# Reading a minibinder interface with MraZ, side chain by side chain

The target is the bacterial transcriptional regulator MraZ: MVQLLGEFDCKLDAKGRLMVPSSLKKQLPNVEQEGLVVNRGFEKHLVIYPKKVWEKIVEDLSKLNPYEQKNREFIRLFTRGATELTLDATGRVNLPNSLLESVGIEINTELVLACQFDKIEVWSKKSYEALFDKDPADFALLAAEVMGDKNRREDGK

The starting design is a 76-residue minibinder: SLTPEERAERKRRYMEGYAKFMTGFRLLKRILRKMMRESAEAGDPEALARAQAAMSRLGRMFHEADAAIIRFLKSQ

In silico complex, binder last:
Amino acid sequence: MVQLLGEFDCKLDAKGRLMVPSSLKKQLPNVEQEGLVVNRGFEKHLVIYPKKVWEKIVEDLSKLNPYEQKNREFIRLFTRGATELTLDATGRVNLPNSLLESVGIEINTELVLACQFDKIEVWSKKSYEALFDKDPADFALLAAEVMGDKNRREDGK
Amino acid sequence: SLTPEERAERKRRYMEGYAKFMTGFRLLKRILRKMMRESAEAGDPEALARAQAAMSRLGRMFHEADAAIIRFLKSQ
Repeated sequence: MVQLLGEFDCKLDAKGRLMVPSSLKKQLPNVEQEGLVVNRGFEKHLVIYPKKVWEKIVEDLSKLNPYEQKNREFIRLFTRGATELTLDATGRVNLPNSLLESVGIEINTELVLACQFDKIEVWSKKSYEALFDKDPADFALLAAEVMGDKNRREDGK
Repeated sequence: SLTPEERAERKRRYMEGYAKFMTGFRLLKRILRKMMRESAEAGDPEALARAQAAMSRLGRMFHEADAAIIRFLKSQ
């Protein structure tokens, strides 16, 4: 599994372009040849996928489509607006205006690129930082589960 | 069979739970990255191994949640 690391501040310019940080670009050694895909995330952010990761997702969705119209409709809706990105000679990608609008990201704003293992979330900096203004109610329980503390688990004794 | 309103409420509740999980997930990932860095700097191989195992477990939980939300949205 590809594991992308880090959170990066960058800026969306007036033309909807961002400079891919050099440390992130180094983690994507074939990006000029393979390409990237951007789509909506499940929250108020976009997601940038390495193209091979995106192709695997689409392939897996196709395996889950036996004969049902709901599967075809979901695949159409899920892939609607997904857009290939090309890194230009200066290391920039252009985010489509329709995608930016769909998640409320304005041009000329600060962004955070937050790596999530094999994909990159694109947030306005304001929205991203707001996630951390409040502790999740279940954080201690989630932390115990992740750290492998079996004594945390049981029936709420 | 669910009405459109009932289906929308089910989706809203699911998305609330998903958002809470993802908030905690992002915070835990930051903490684990810090722990891995500090354990490596301190030369504490047991602490580093524990942090790496926790990071791997978090990654599997992330992929399971990603698959689950896709299945949930597909079922709507």

The binder meets MraZ with two helices. Helix 1 runs past the target's acidic Glu7, Glu43 and Glu121 and along a hydrophobic surface that includes Phe132, Phe139 and Leu142. Helix 2 stretches from the target's Val146 and Met147, past Phe117 and Lys119, to Phe42 and Phe74.

Every structure and every effect on binding described here is predicted by computation, not measured. Each variant is made from the running best, initially the starting design, and compared with it.

## 1. I70A

With I70A, the modelled interaction gets much weaker. In the starting design, Ile70 on binder helix 2 rests against the target's Phe42 and Phe74. The alanine variant cannot be placed reliably on MraZ, so its contacts are unknown.

A branched hydrocarbon side chain is a good partner for aromatic rings, and cutting it back to a methyl group probably removes packing that steadies this end of the helix. Ile70 stays.

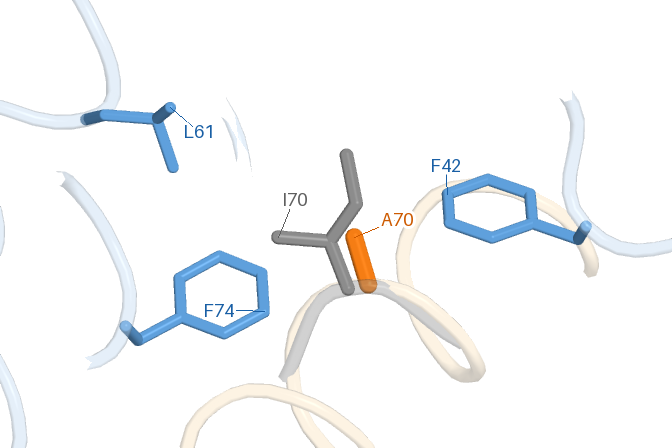
I70A is laid onto the earlier design's pose, with the old side chain in gray, the new one in orange and the target's Phe42, Leu61 and Phe74 in blue. Only one of the repeated predictions is pictured each time, with dashes for its possible hydrogen bonds; the description keeps to bonds found in a majority of the models.

## 2. K74A

K74A is predicted to boost binding. The binder's Lys74, one turn beyond Ile70, lies against the target's Asn71 and Phe74. Alanine gives up Asn71 but still touches the aromatic ring.

A methyl group may be all this spot needs, and it avoids the cost of confining a long, charged side chain beside a hydrophobic surface. Alanine also suits a helix well. The K74A variant becomes the running best.

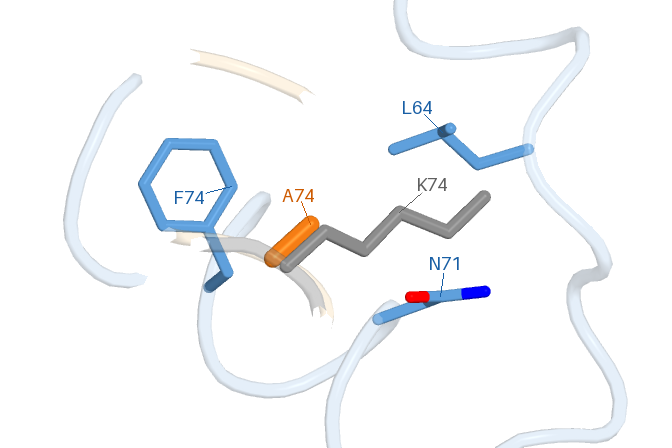
K74A is shown beside the target's Leu64, Asn71 and Phe74.

## 3. R26I

Computed binding goes down with R26I. Arg26, on binder helix 1, forms salt bridges with the target's Glu43 and Glu121 while leaning on Leu131 and Phe132. Isoleucine touches the target's Tyr128 and Phe132 but has no charge to offer the glutamates. Elsewhere, binder Met61 gains contact with target Val146, and binder Phe25 loses contact with target Leu142.

The missing salt bridges are the likeliest cause, and the edit is dropped.

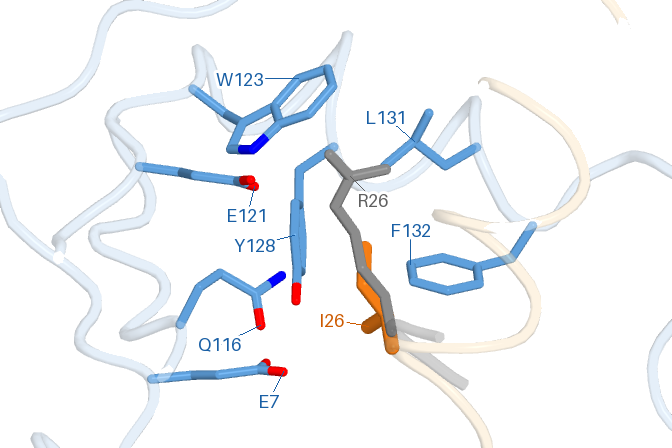
R26I appears among target residues including Glu121, Tyr128, Leu131 and Phe132.

## 4. R26M

The modelled interface deteriorates sharply with R26M. Methionine is flexible and unbranched, much like the stem of arginine. It keeps the contacts with the target's Leu131 and Phe132 and adds Gln116 and Tyr128, but the salt bridges disappear. The binder's Lys20 and Thr23 also come away from target Ala137 and Pro136, respectively, while binder Arg57 settles against target Val146.

Extra packing apparently cannot make up for leaving the glutamates without their positive partner. The running best keeps Arg26.

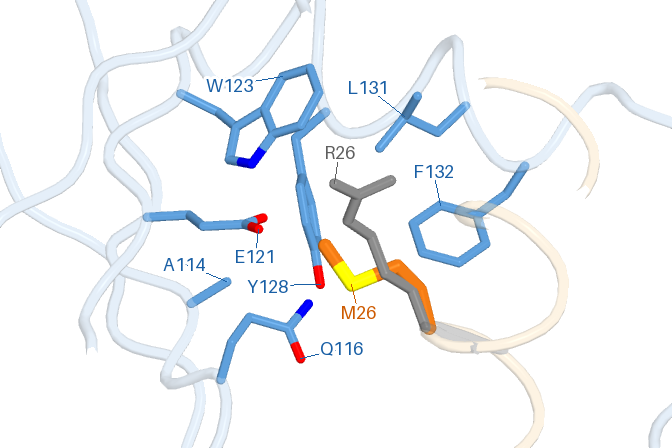
R26M is drawn with target residues including Gln116, Glu121, Tyr128, Leu131 and Phe132.

## 5. R30N

R30N leaves computed binding about the same. The binder's Arg30, one turn along from Arg26, lies against the target's Glu7 and Phe132 and forms a salt bridge with Glu7. The shorter, neutral asparagine makes only a hydrogen bond to Glu7.

Either that bond is a fair substitute or the original contacts add little, as often happens when water competes for a charged pair. The edit is not carried forward.

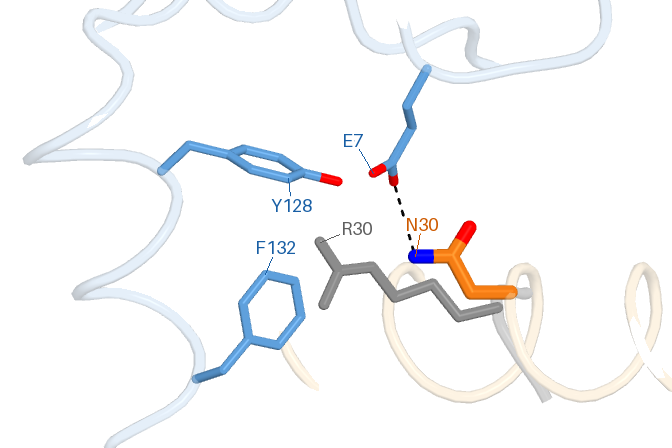
R30N is shown with the target's Glu7, Tyr128 and Phe132.

## 6. R33E

With R33E, the modelled interaction gets stronger. Arg33 on binder helix 1 only grazes the target's Leu5 and Gly6. Glutamate sits against Leu5 and makes a hydrogen bond to the backbone of Gly6.

A carboxylate can accept a hydrogen bond from a backbone NH, which an arginine side chain cannot do. The benefit plausibly comes from this closer hold on the target's N-terminal loop, though the charge reversal may also matter. The running best now carries K74A+R33E.

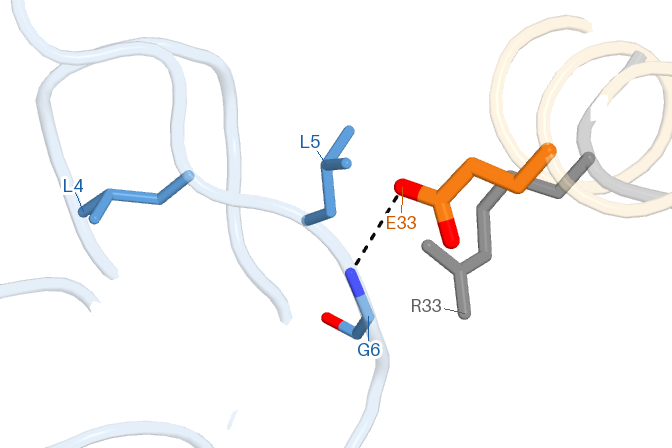
R33E is shown next to the target's Leu4, Leu5 and Gly6.

## 7. L28I

The modelled interface holds steady with L28I. Leu28 on binder helix 1 nestles among the target's Phe139, Leu142, Ala143 and Val146. Isoleucine, which is the same size but branches nearer the backbone, loses Val146 and keeps the rest.

This hydrophobic face of a target helix seems to accept either shape. With nothing gained, Leu28 stays.

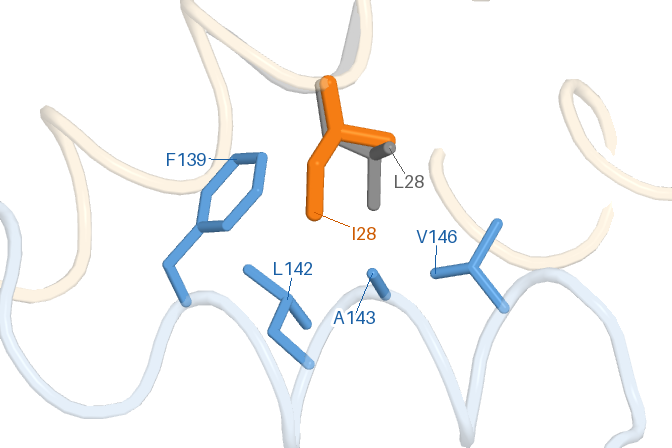
L28I faces the target's Phe139, Leu142, Ala143 and Val146.

## 8. R57E

R57E makes no appreciable difference to predicted binding. Arg57 on binder helix 2 donates a hydrogen bond to the backbone of the target's Val146, whereas glutamate finds no lasting partner. The binder's Met61 also loses touch with target Glu145.

Since even a charge reversal is tolerated, these contacts probably contribute little. The running best is unchanged.

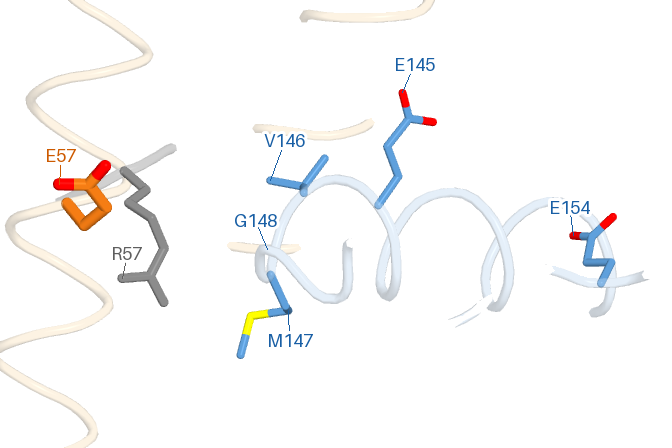
R57E is drawn near target residues including Glu145, Val146 and Met147.

## 9. A54L

Computed binding stays level with A54L. Ala54 on binder helix 2 touches the target's Val146 and Met147, while the larger leucine touches only Met147.

More hydrophobic bulk tends to help when there is a hollow to fill, and leucine appears to find none here. The edit is set aside.

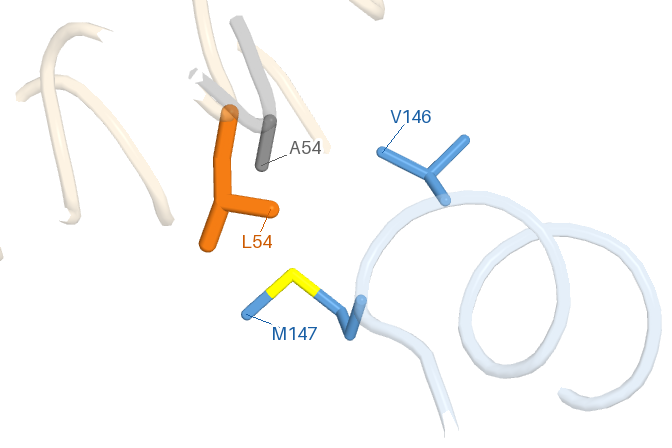
A54L is shown with the target's Val146 and Met147.

## 10. M35L

With M35L, the modelled interaction is about as strong as before. Met35 on binder helix 1 reaches the target's Met147, and the shorter leucine makes no consistent contact with MraZ.

That contact looks dispensable, perhaps because the binder's Leu32 and Ala54 also meet Met147 in the running best. Met35 is retained.

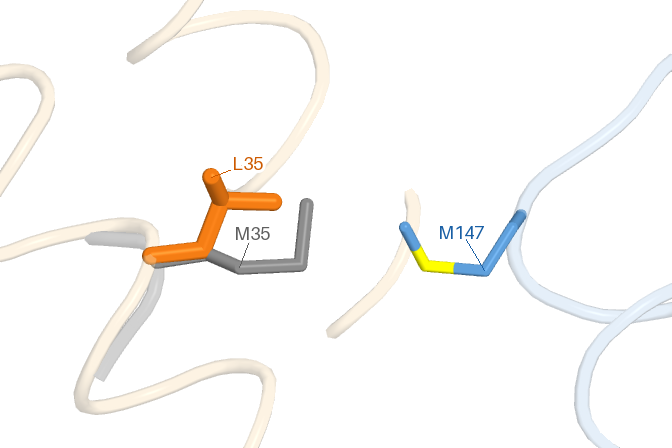
M35L appears alongside the target's Met147.

## 11. A54R

A54R is predicted neither to boost nor to diminish binding. Arginine at binder position 54 keeps alanine's contacts with the target's Val146 and Met147. It adds a hydrogen bond to the Met147 backbone and a salt bridge with target Asp149.

The new polar contacts may only just repay the cost of ordering a flexible side chain and stripping away its water. Ala54 stays in the running best.

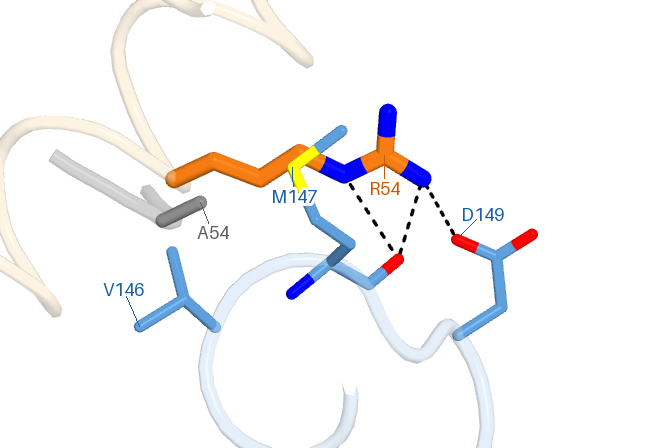
A54R is shown with the target's Val146, Met147 and Asp149.

## 12. H63S

H63S leaves the modelled interface essentially as good as it was. His63 on binder helix 2 only brushes the target's Met1, Phe117 and Asp118, and the small serine has no stable contact with the target.

The histidine ring seems to do little across the interface, so little is lost by removing it. The edit is not kept.

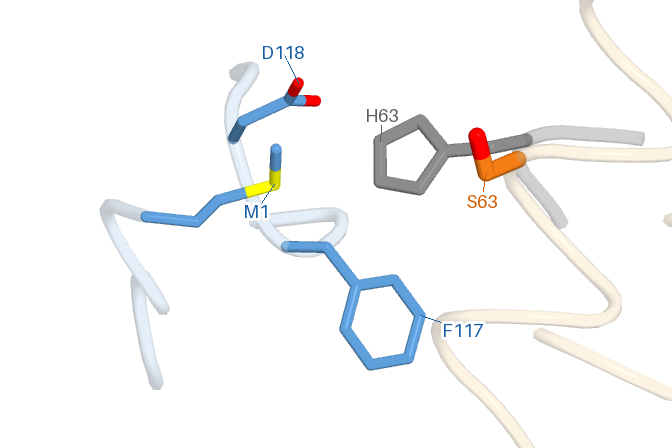
H63S is drawn with the target's Met1, Phe117 and Asp118.

## 13. R26L

Computed binding goes down steeply with R26L. In the running best, binder Arg26 pairs with the target's Glu43 and Glu121 and lies against Trp123, Leu131 and Phe132. Leucine contacts only the target's Tyr128 and Phe132. Binder Met15 also parts from target Phe42, and binder Lys29 loses its hydrogen bond to the backbone of target Leu4.

As with isoleucine and methionine, a nonpolar side chain appears to satisfy only the hydrophobic part of this pocket. Arg26 remains.

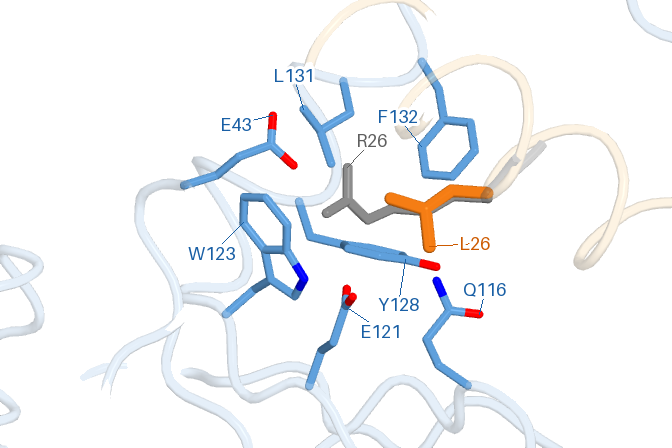
R26L sits among target residues including Glu43, Glu121, Trp123, Tyr128 and Phe132.

## 14. S75Q

Predicted binding is much the same after S75Q. Ser75, at the end of binder helix 2, has only a glancing contact with the target's Lys70, and so does glutamine.

The position probably lies too far out on the rim for a longer polar side chain to matter. The running best keeps its serine.

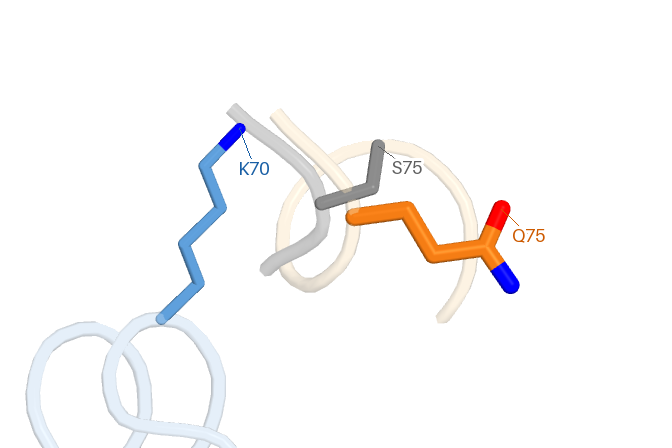
S75Q is shown near the target's Lys70.

## 15. R26Y

R26Y is predicted to diminish binding greatly. Tyrosine at binder position 26 lies against the target's Gln116, Glu121, Leu131 and Phe132, and a hydrogen bond to Glu121 replaces arginine's salt bridges. Binder Lys20 gains a backbone-to-backbone hydrogen bond with target Ala137, while binder Lys29 loses its bond to target Leu4.

A neutral hydroxyl seems a poor substitute for a positive charge, which all four replacements at this position lack. The contacts do not explain why isoleucine costs less than the others. The edit is dropped.

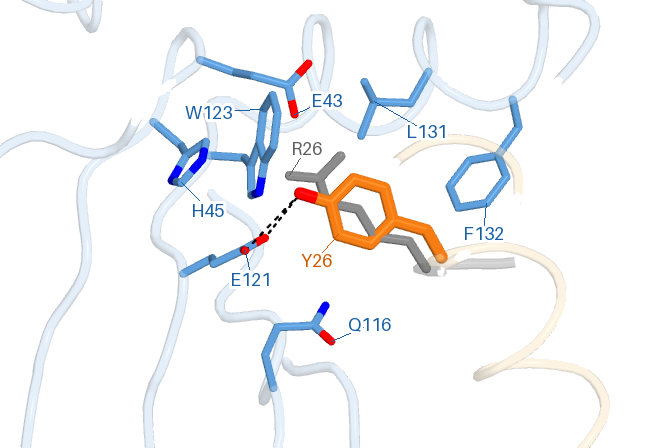
R26Y is drawn with target residues including Glu43, Gln116, Glu121, Leu131 and Phe132.

## 16. R30M

The strength of the modelled interaction hardly changes with R30M. Methionine at binder position 30 lies along the target's Glu7 and Phe132 as arginine does, but without the salt bridge.

This suggests that pairing with Glu7 is worth little, in contrast to the charge pairing that the same substitution removes at binder position 26. Arg30 stays.

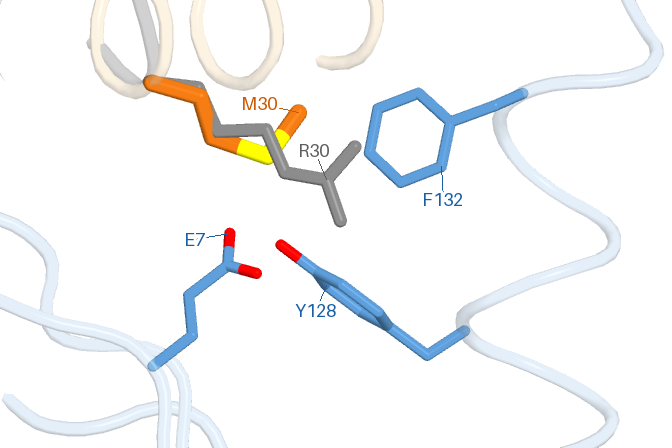
R30M appears with the target's Glu7, Tyr128 and Phe132.

## 17. R30I

With R30I, computed binding remains about where it was. Isoleucine at binder position 30 still touches the target's Glu7 but gives up both the salt bridge and the contact with Phe132. Elsewhere, binder Arg57 gains a hydrogen bond to the backbone of target Met147.

Asparagine, methionine and isoleucine all roughly match arginine here, so the position appears permissive. The edit is not carried forward.

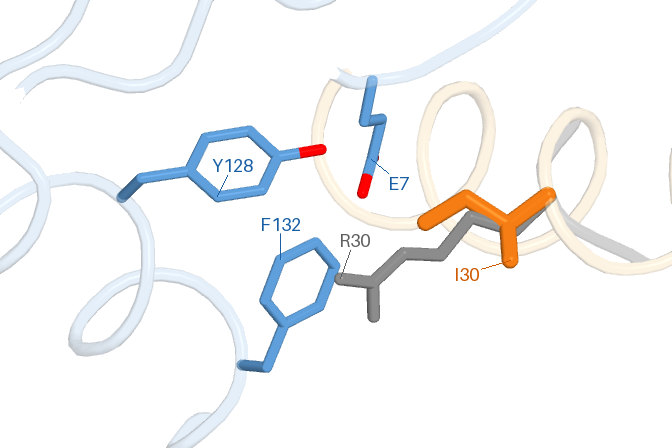
R30I is shown beside the target's Glu7, Tyr128 and Phe132.

## The final design

The best design overall carries K74A+R33E, and its modelled interaction with MraZ is much stronger than that of the starting design. Its interface is predicted with confidence.

Its sequence is: SLTPEERAERKRRYMEGYAKFMTGFRLLKRILEKMMRESAEAGDPEALARAQAAMSRLGRMFHEADAAIIRFLASQ

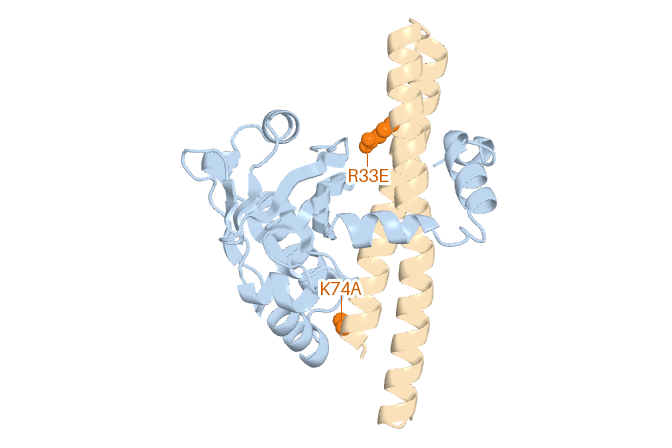
The whole final complex shows MraZ in pale blue and the binder in pale orange, with the side chains changed by K74A+R33E as orange spheres.

## What MraZ wants from a binder

The predictions favor arginine at binder position 26, where its charged tip meets the target's Glu43 and Glu121 and the side chain rests against Trp123, Leu131 and Phe132. They also favor a substantial hydrophobic side chain at binder position 70, where isoleucine meets the target's Phe42 and Phe74. Among the positions tested, these appear to carry the interface, so avoid making 26 neutral or trimming 70 to alanine.

Toward the edges, the models prefer small alanine to lysine at binder position 74. At position 33 they prefer glutamate, which can accept a hydrogen bond from the target's backbone, to arginine.

The final model also places binder Leu27, Leu28 and Ile31 against target Phe139, binder Met55, Leu58 and Phe62 against target Phe117, and binder Asp66 in a salt bridge with target Lys119. Of these, only Leu28 is varied, and isoleucine serves about as well.

Binder positions 30, 35, 54, 57, 63 and 75 tolerate the edits tried, even when a salt bridge comes or goes. Adding bulk or contacts there brings no clear computed gain, so the predictions favor first securing the charge at position 26 and the hydrophobic packing at position 70.